Researcher: The target is an acylphosphatase from an unclassified Spirochaetota bacterium.

Target sequence: MARRLILHGRVQGVCCRQYCSTYARNMGLSGAATNLYDGTVEVLLDTDDGIAIERYISALESNPRRVQFYGMIESIDSVDYTGAVRGDYRF

Starting minibinder: SPKHPHRLEALLSEPSLTVLKEFERDGHRYIVVQVDGEYYLANLDTGFVLPIRLESPDEIDDFLDDIDIEKVEEIMNQ

Predicted starting complex, target first:
Amino acid sequence: MARRLILHGRVQGVCCRQYCSTYARNMGLSGAATNLYDGTVEVLLDTDDGIAIERYISALESNPRRVQFYGMIESIDSVDYTGAVRGDYRF
Amino acid sequence: SPKHPHRLEALLSEPSLTVLKEFERDGHRYIVVQVDGEYYLANLDTGFVLPIRLESPDEIDDFLDDIDIEKVEEIMNQ
Repeated sequence: MARRLILHGRVQGVCCRQYCSTYARNMGLSGAATNLYDGTVEVLLDTDDGIAIERYISALESNPRRVQFYGMIESIDSVDYTGAVRGDYRF
Repeated sequence: SPKHPHRLEALLSEPSLTVLKEFERDGHRYIVVQVDGEYYLANLDTGFVLPIRLESPDEIDDFLDDIDIEKVEEIMNQ
């Protein structure tokens, strides 16, 4: 069981997928990030640990480690995900 | 505000400068350099200098694939 996040804002072409990967690696989470046609970024996390997912979302929103990111995440949608965890930018 | 010429001149004057990659994109000349363990992307035509975070030079191409440099230059020049 996995989690699907949809990141809204200035999130494409601004190193957002690398930003997502950096926080995932720091937290020991596996997954992938993909630029979607509608201008959002999809992050699939290969975990069902709700506490870890909430910590990850909080980290993306607050950027406590000042990871390089040139955009702005305005909102994050989160839903359970049951498919294959695949994407353009794996971590 | 003056955004580019002094930063590029200062960067290129650093005695520890190592040029890691030179390339062209969208009609501009760019370099990726390392100075004292810090990485920078610089537009040689406009003088724009962008600090970037890499774990090693092996990550340069992946970084360049995840950035629209003209968009980021516009954002940073706001």

Modeller: Every structure and every effect on binding here is computed by a prediction model, not measured.

Researcher: What does Phe63→Ser do in the binder's second helix?

Modeller: The prediction is essentially unchanged, so the start remains the working design. Phenylalanine rests against the target's Cys15 and Tyr70. Serine gives that up but hydrogen-bonds to the target's Gln18, as the binder's Asp66 now does too. The new polar contacts may offset the lost packing.

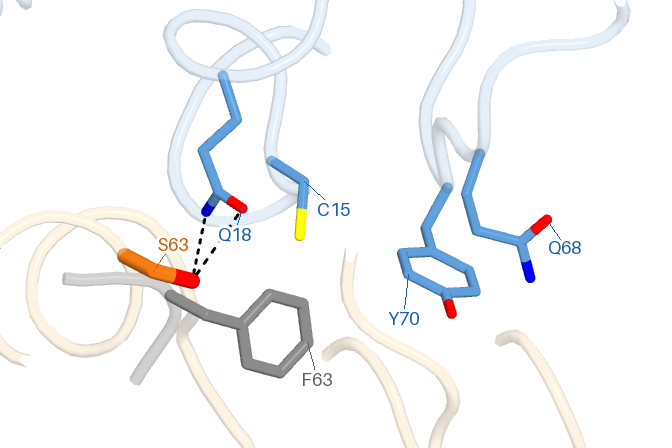
Phe63→Ser near the target's Cys15, Gln18 and Tyr70, with the old side chain gray, the new one orange and target residues blue. The close-ups each come from a single predicted structure, whose polar contacts are dashed; only those that persist from model to model count as bonds in the text.

Researcher: And Asp65→Glu, in the same helix?

Modeller: Predicted binding holds level, and the swap is not kept. Either acid only grazes the target's Arg17, so the extra length has little to act on.

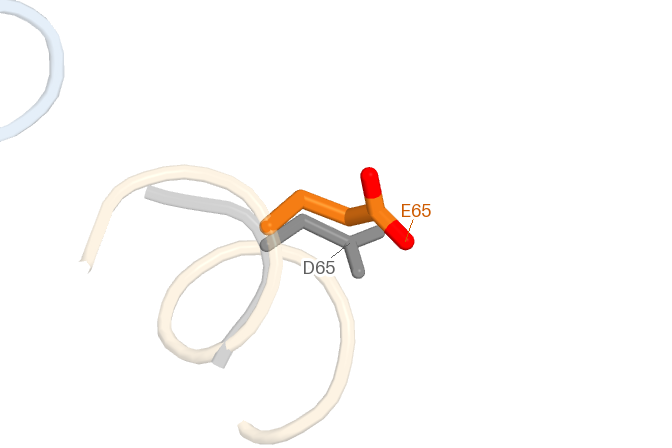
Asp65→Glu, with no target residue close enough to be drawn.

Researcher: What about Asp68→Phe, in the loop after that helix?

Modeller: It comes out far behind in the prediction. Aspartate lies against the target's Gly13, and their backbones share a hydrogen bond. The variant has no reliable pose to inspect, but a bulky ring may disturb that close approach.

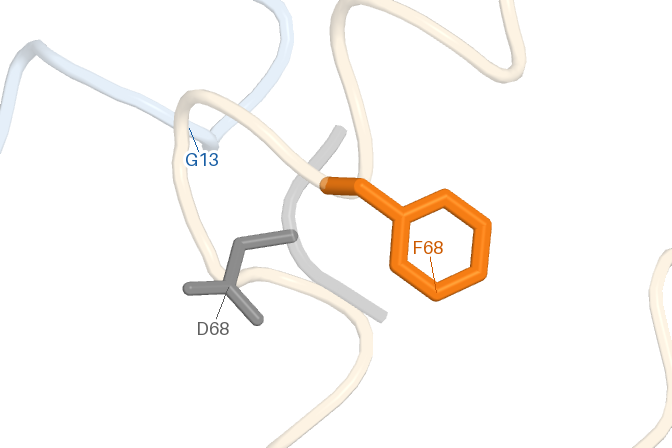
Asp68→Phe, laid onto the earlier design's pose, beside the target's Gly13.

Researcher: Next door, Ile67→Val?

Modeller: The modelled interaction gets much stronger, and this becomes the working design. Isoleucine touches the target's Cys15 and Tyr70, valine only Cys15. The binder's Asp62 gains a backbone hydrogen bond to the target's Gln18, and Lys71 replaces Val72 against the target's Val14. These shifts don't readily explain so large a gain, though a smaller side chain may let the loop settle better.

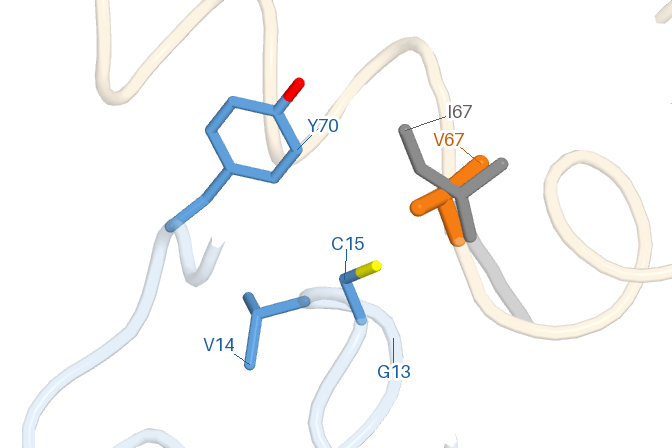
Ile67→Val among the target's Gly13, Val14, Cys15 and Tyr70.

Researcher: How does Asp66→Ile fare, at the end of the second helix?

Modeller: It is expected to reduce affinity sharply. Aspartate forms a salt bridge with the target's Arg17 and hydrogen-bonds to the backbone at Cys15, Arg17 and Gln18. Isoleucine retains only a contact with Gln18. A carboxylate suits the backbone NH groups exposed at the start of a helix, as on the target here, and a hydrocarbon cannot accept their hydrogen bonds.

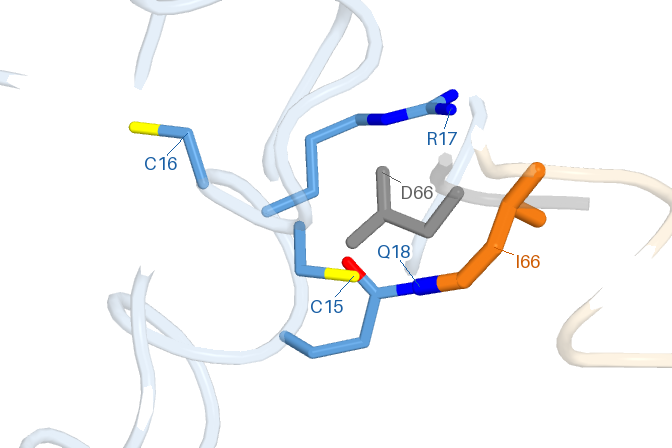
Asp66→Ile facing the target's Cys15, Cys16, Arg17 and Gln18.

Researcher: What about Ile75→Phe, in the third helix?

Modeller: That candidate is predicted to bind more weakly. Both side chains lean on the target's Arg10, but the binder's Asp66 loses its hold on the target's Cys15, and Asp62 its bond to Gln18. The larger ring may nudge the binder out of position.

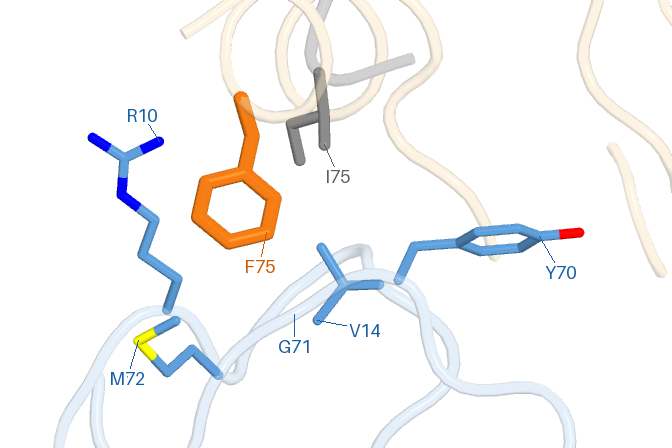
Ile75→Phe near the target's Arg10, Val14 and Tyr70.

Researcher: Back at position 63, what does Phe63→Tyr give?

Modeller: It comes out ahead in the prediction and becomes the working design, with Val67 retained. The ring still meets the target's Cys15 and Tyr70, and now adds contact with Gln18 and a hydrogen bond to Tyr70. The binder's Val67 also reaches that tyrosine. The hydroxyl probably helps by supplying a polar bond without sacrificing packing.

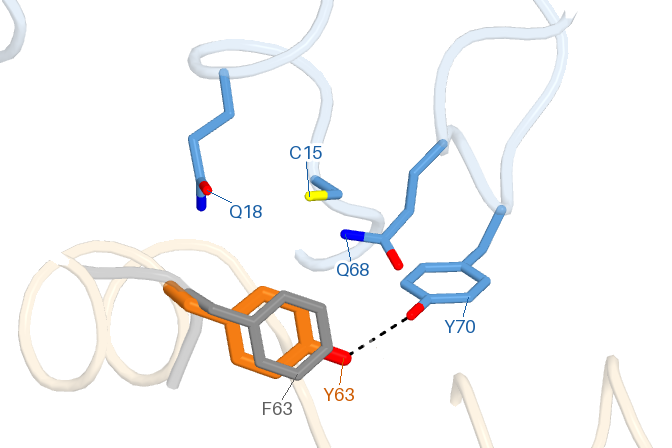
Phe63→Tyr beside the target's Cys15, Gln18 and Tyr70.

Researcher: And Asp66→Glu?

Modeller: The modelled interaction stays about the same, so aspartate remains. Glutamate keeps the salt bridge to the target's Arg17 and the backbone bond to Cys15, and it reaches Tyr89, but loses the other hydrogen bonds. Set beside isoleucine, this suggests the charge matters more than the exact bonding pattern.

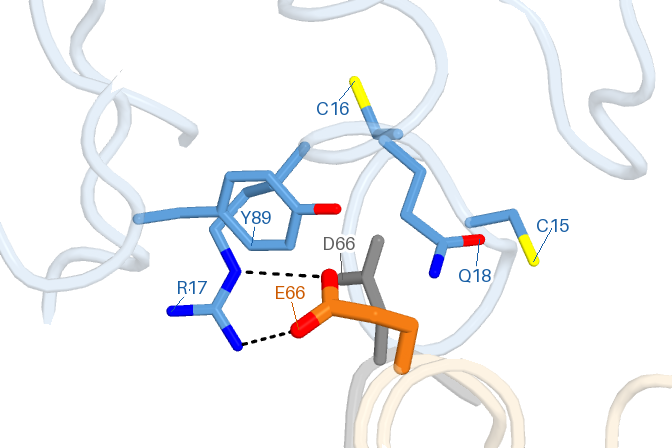
Asp66→Glu with the target's Cys15, Arg17, Gln18 and Tyr89.

Researcher: What happens with Arg53→Phe, in the loop after the binder's fourth strand?

Modeller: Predicted binding weakens. Both residues lie against the target's Gln68 and make a backbone hydrogen bond to it, but only arginine bonds to the backbone of the target's Arg66. A phenyl ring has no donor for that, which likely contributes. The binder's Asp62 also loses its bond to the target's Gln18.

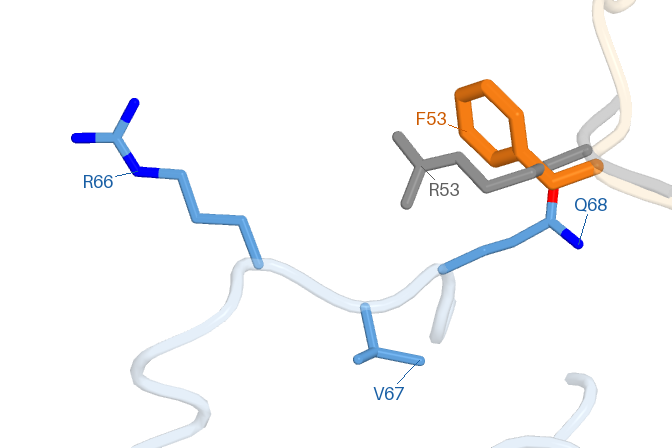
Arg53→Phe alongside the target's Arg66, Val67 and Gln68.

Researcher: And Lys71→Tyr, in the third helix?

Modeller: This one falls far behind in the prediction. Lysine donates a hydrogen bond to the backbone of the target's Gln12, and the variant cannot be placed with confidence. A stiff ring may be unable to copy the reach of that flexible amine.

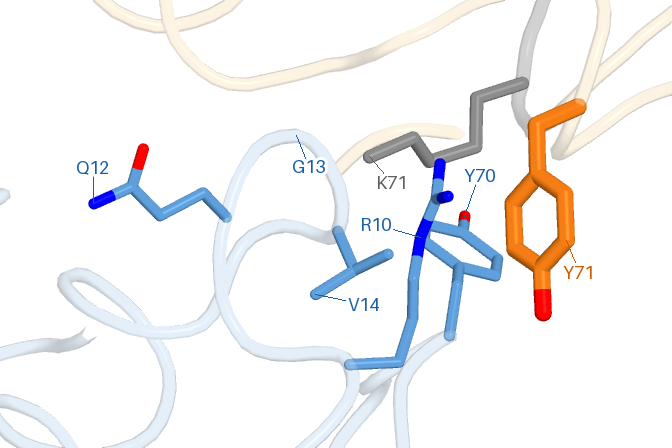
Lys71→Tyr near the target's Gln12, Gly13 and Val14.

Researcher: How about Asp65→Ser/Val72→Ala, in the second and third helices?

Modeller: Together they are expected to reduce affinity greatly, and no dependable pose emerges. In the working design, Asp65 makes a backbone hydrogen bond to the target's Arg17, and Val72 rests on the target's Tyr70. Alanine could leave a gap and serine removes a charge, but neither swap can be blamed alone.

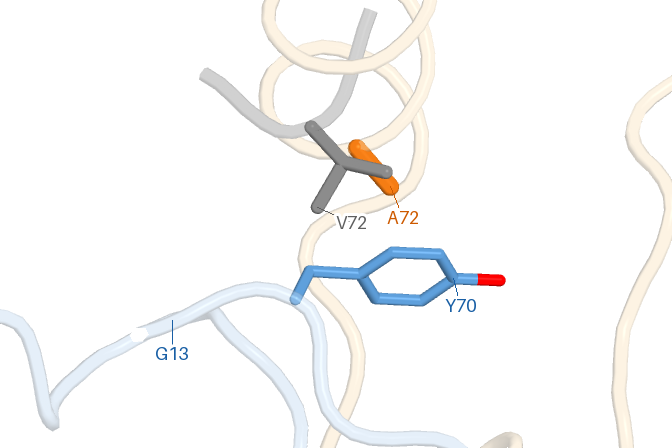
Val72→Ala, one of the two swaps, near the target's Gly13 and Tyr70.

Researcher: What does Tyr63→Trp do?

Modeller: The modelled interaction gets weaker. Tryptophan still touches the target's Cys15, Gln18 and Tyr70, but the hydrogen bond to Tyr70 goes. The binder's Val67 also leaves that tyrosine, and Arg53 lets go of the target's Arg66. A few contacts appear elsewhere, yet extra ring area seems a poor substitute for the hydroxyl.

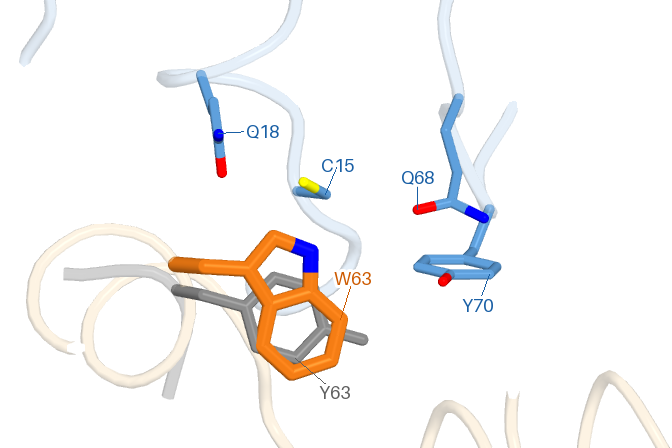
Tyr63→Trp beside the target's Cys15, Gln18 and Tyr70.

Researcher: And Arg53→His/Asp66→Thr?

Modeller: The pair is predicted to bind far more weakly, with no trustworthy pose. Histidine may be too short to reach the backbone of the target's Arg66, and threonine cannot form the salt bridge with its Arg17. Both positions have suffered from other swaps, so either could be responsible.

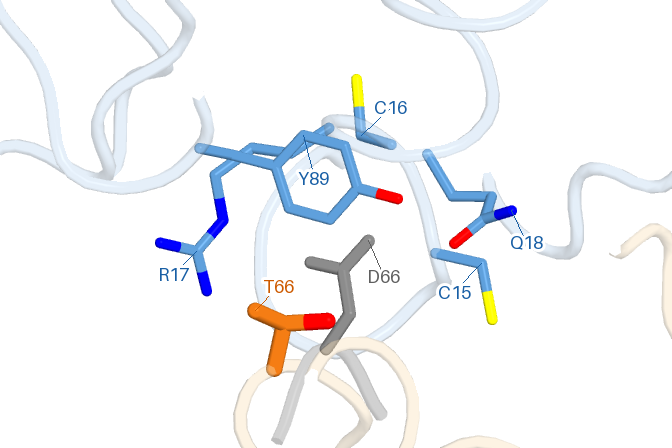
Asp66→Thr, one of the two swaps, facing the target's Cys15, Arg17 and Gln18.

Researcher: What about Asp62→Trp/Asp68→Glu, in the second helix and the loop after it?

Modeller: The pair is expected to enhance affinity, and both swaps join Val67 and Tyr63 in the working design. Tryptophan keeps the backbone bond to the target's Gln18 and the contact with Tyr89, and adds packing against Gln18. Glutamate preserves the backbone bond and contact with the target's Gly13. The broad ring is a plausible source of the gain, but no candidate separates the two swaps.

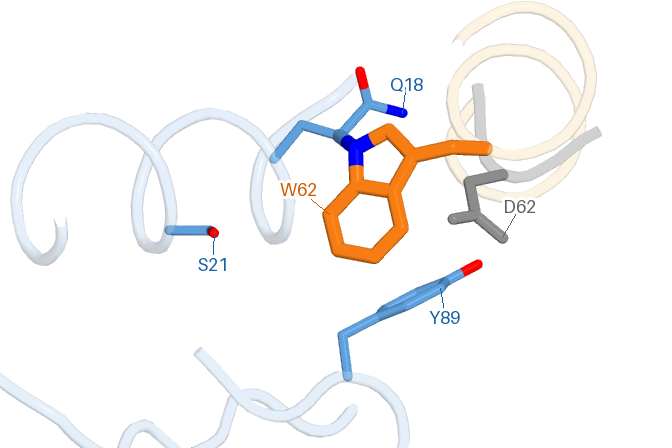
Asp62→Trp, one of the two swaps, by the target's Gln18, Ser21 and Tyr89.

Researcher: How does Ile52→Val/Trp62→Asn compare?

Modeller: It lands far behind in the prediction, and its placement is uncertain. The binder's Ile52, just past the fourth strand, only brushes the target's Gln68 and Tyr70, while Trp62 covers its Gln18 and Tyr89. Losing the ring may hurt, but the similarly small aspartate was tolerated earlier, so the contacts don't settle the cause.

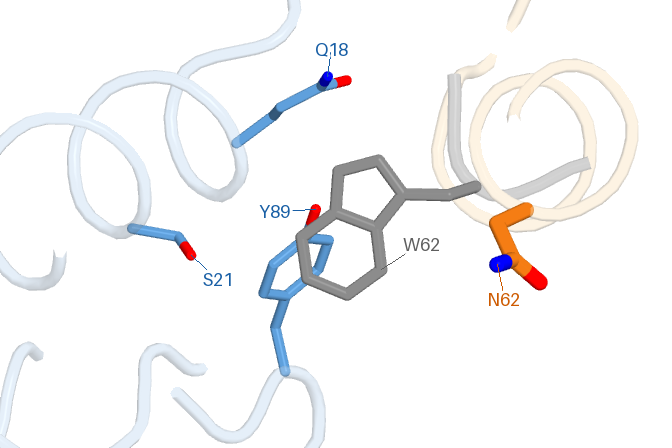
Trp62→Asn, one of the two swaps, by the target's Gln18, Ser21 and Tyr89.

Researcher: And Asp65→Val/Val72→Phe?

Modeller: The modelled interaction becomes much weaker, without a credible pose. Valine removes an acid near the target's Arg17 and is less suited to a helix, while phenylalanine may crowd the target's Tyr70. Their individual effects are unknown.

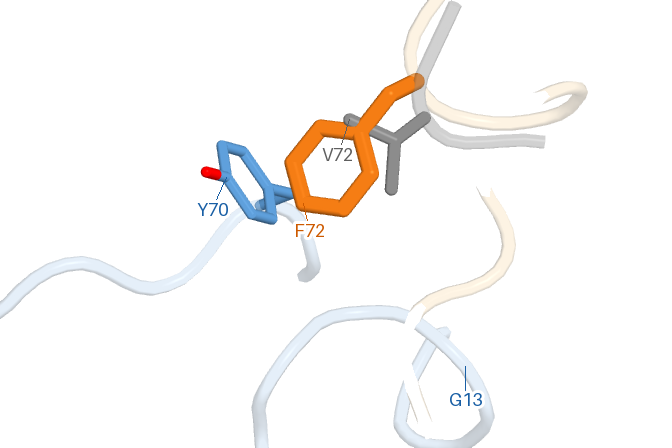
Val72→Phe, one of the two swaps, laid onto the earlier design's pose near the target's Gly13 and Tyr70.

Researcher: What does Asp66→Tyr do?

Modeller: A large loss of affinity is predicted, and the variant has no convincing pose. Aspartate bonds to the target's backbone from Val14 through Gln18 and pairs with Arg17. A bulky, neutral ring probably cannot replace that network, consistent with the isoleucine result.

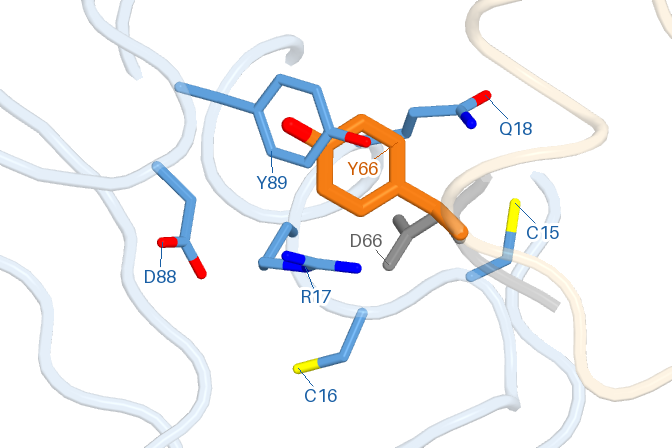
Asp66→Tyr, laid onto the earlier design's pose, near the target's Cys15, Arg17, Gln18 and Tyr89.

Researcher: Which design is best overall?

Modeller: The one carrying Asp62→Trp/Phe63→Tyr/Ile67→Val/Asp68→Glu. It is predicted to bind far more tightly than the start, and its interface is modelled with confidence.

Final sequence: SPKHPHRLEALLSEPSLTVLKEFERDGHRYIVVQVDGEYYLANLDTGFVLPIRLESPDEIDWYLDDVEIEKVEEIMNQ

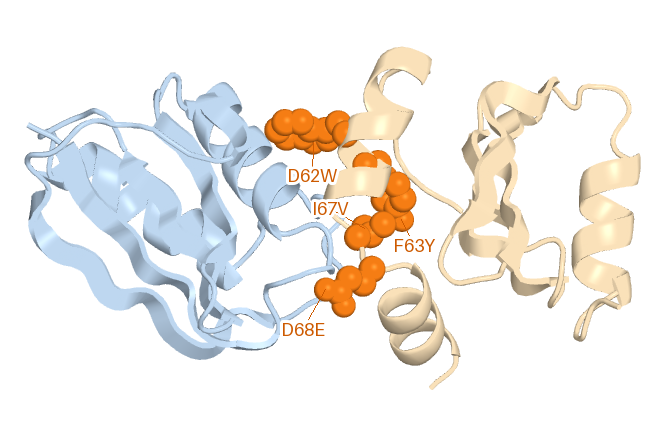
The whole final complex, with the target pale blue, the binder pale orange and side chains that differ from the start as orange spheres.

Researcher: So what does this target want from a binder?

Modeller: The predictions favor an acid at binder position 66, aspartate or glutamate, facing the target's Arg17 and the backbone around Cys15. Beside the target's Cys15 and Tyr70, they favor a compact valine at binder position 67 and a hydrogen-bonding tyrosine at 63. Long, positively charged donors at 53 and 71 suit the target's backbone at Arg66 and Gln12. Tryptophan at 62, over the target's Gln18 and Tyr89, and glutamate at 68, against its Gly13, are favored as a pair.

They argue against hydrophobic replacements at binder position 66, against the aromatic rings tried at 53, 68, 71 and 75, and against enlarging Tyr63 to tryptophan. An acid at 65 and valine at 72 are safest retained, though the evidence against replacing them comes only from paired swaps.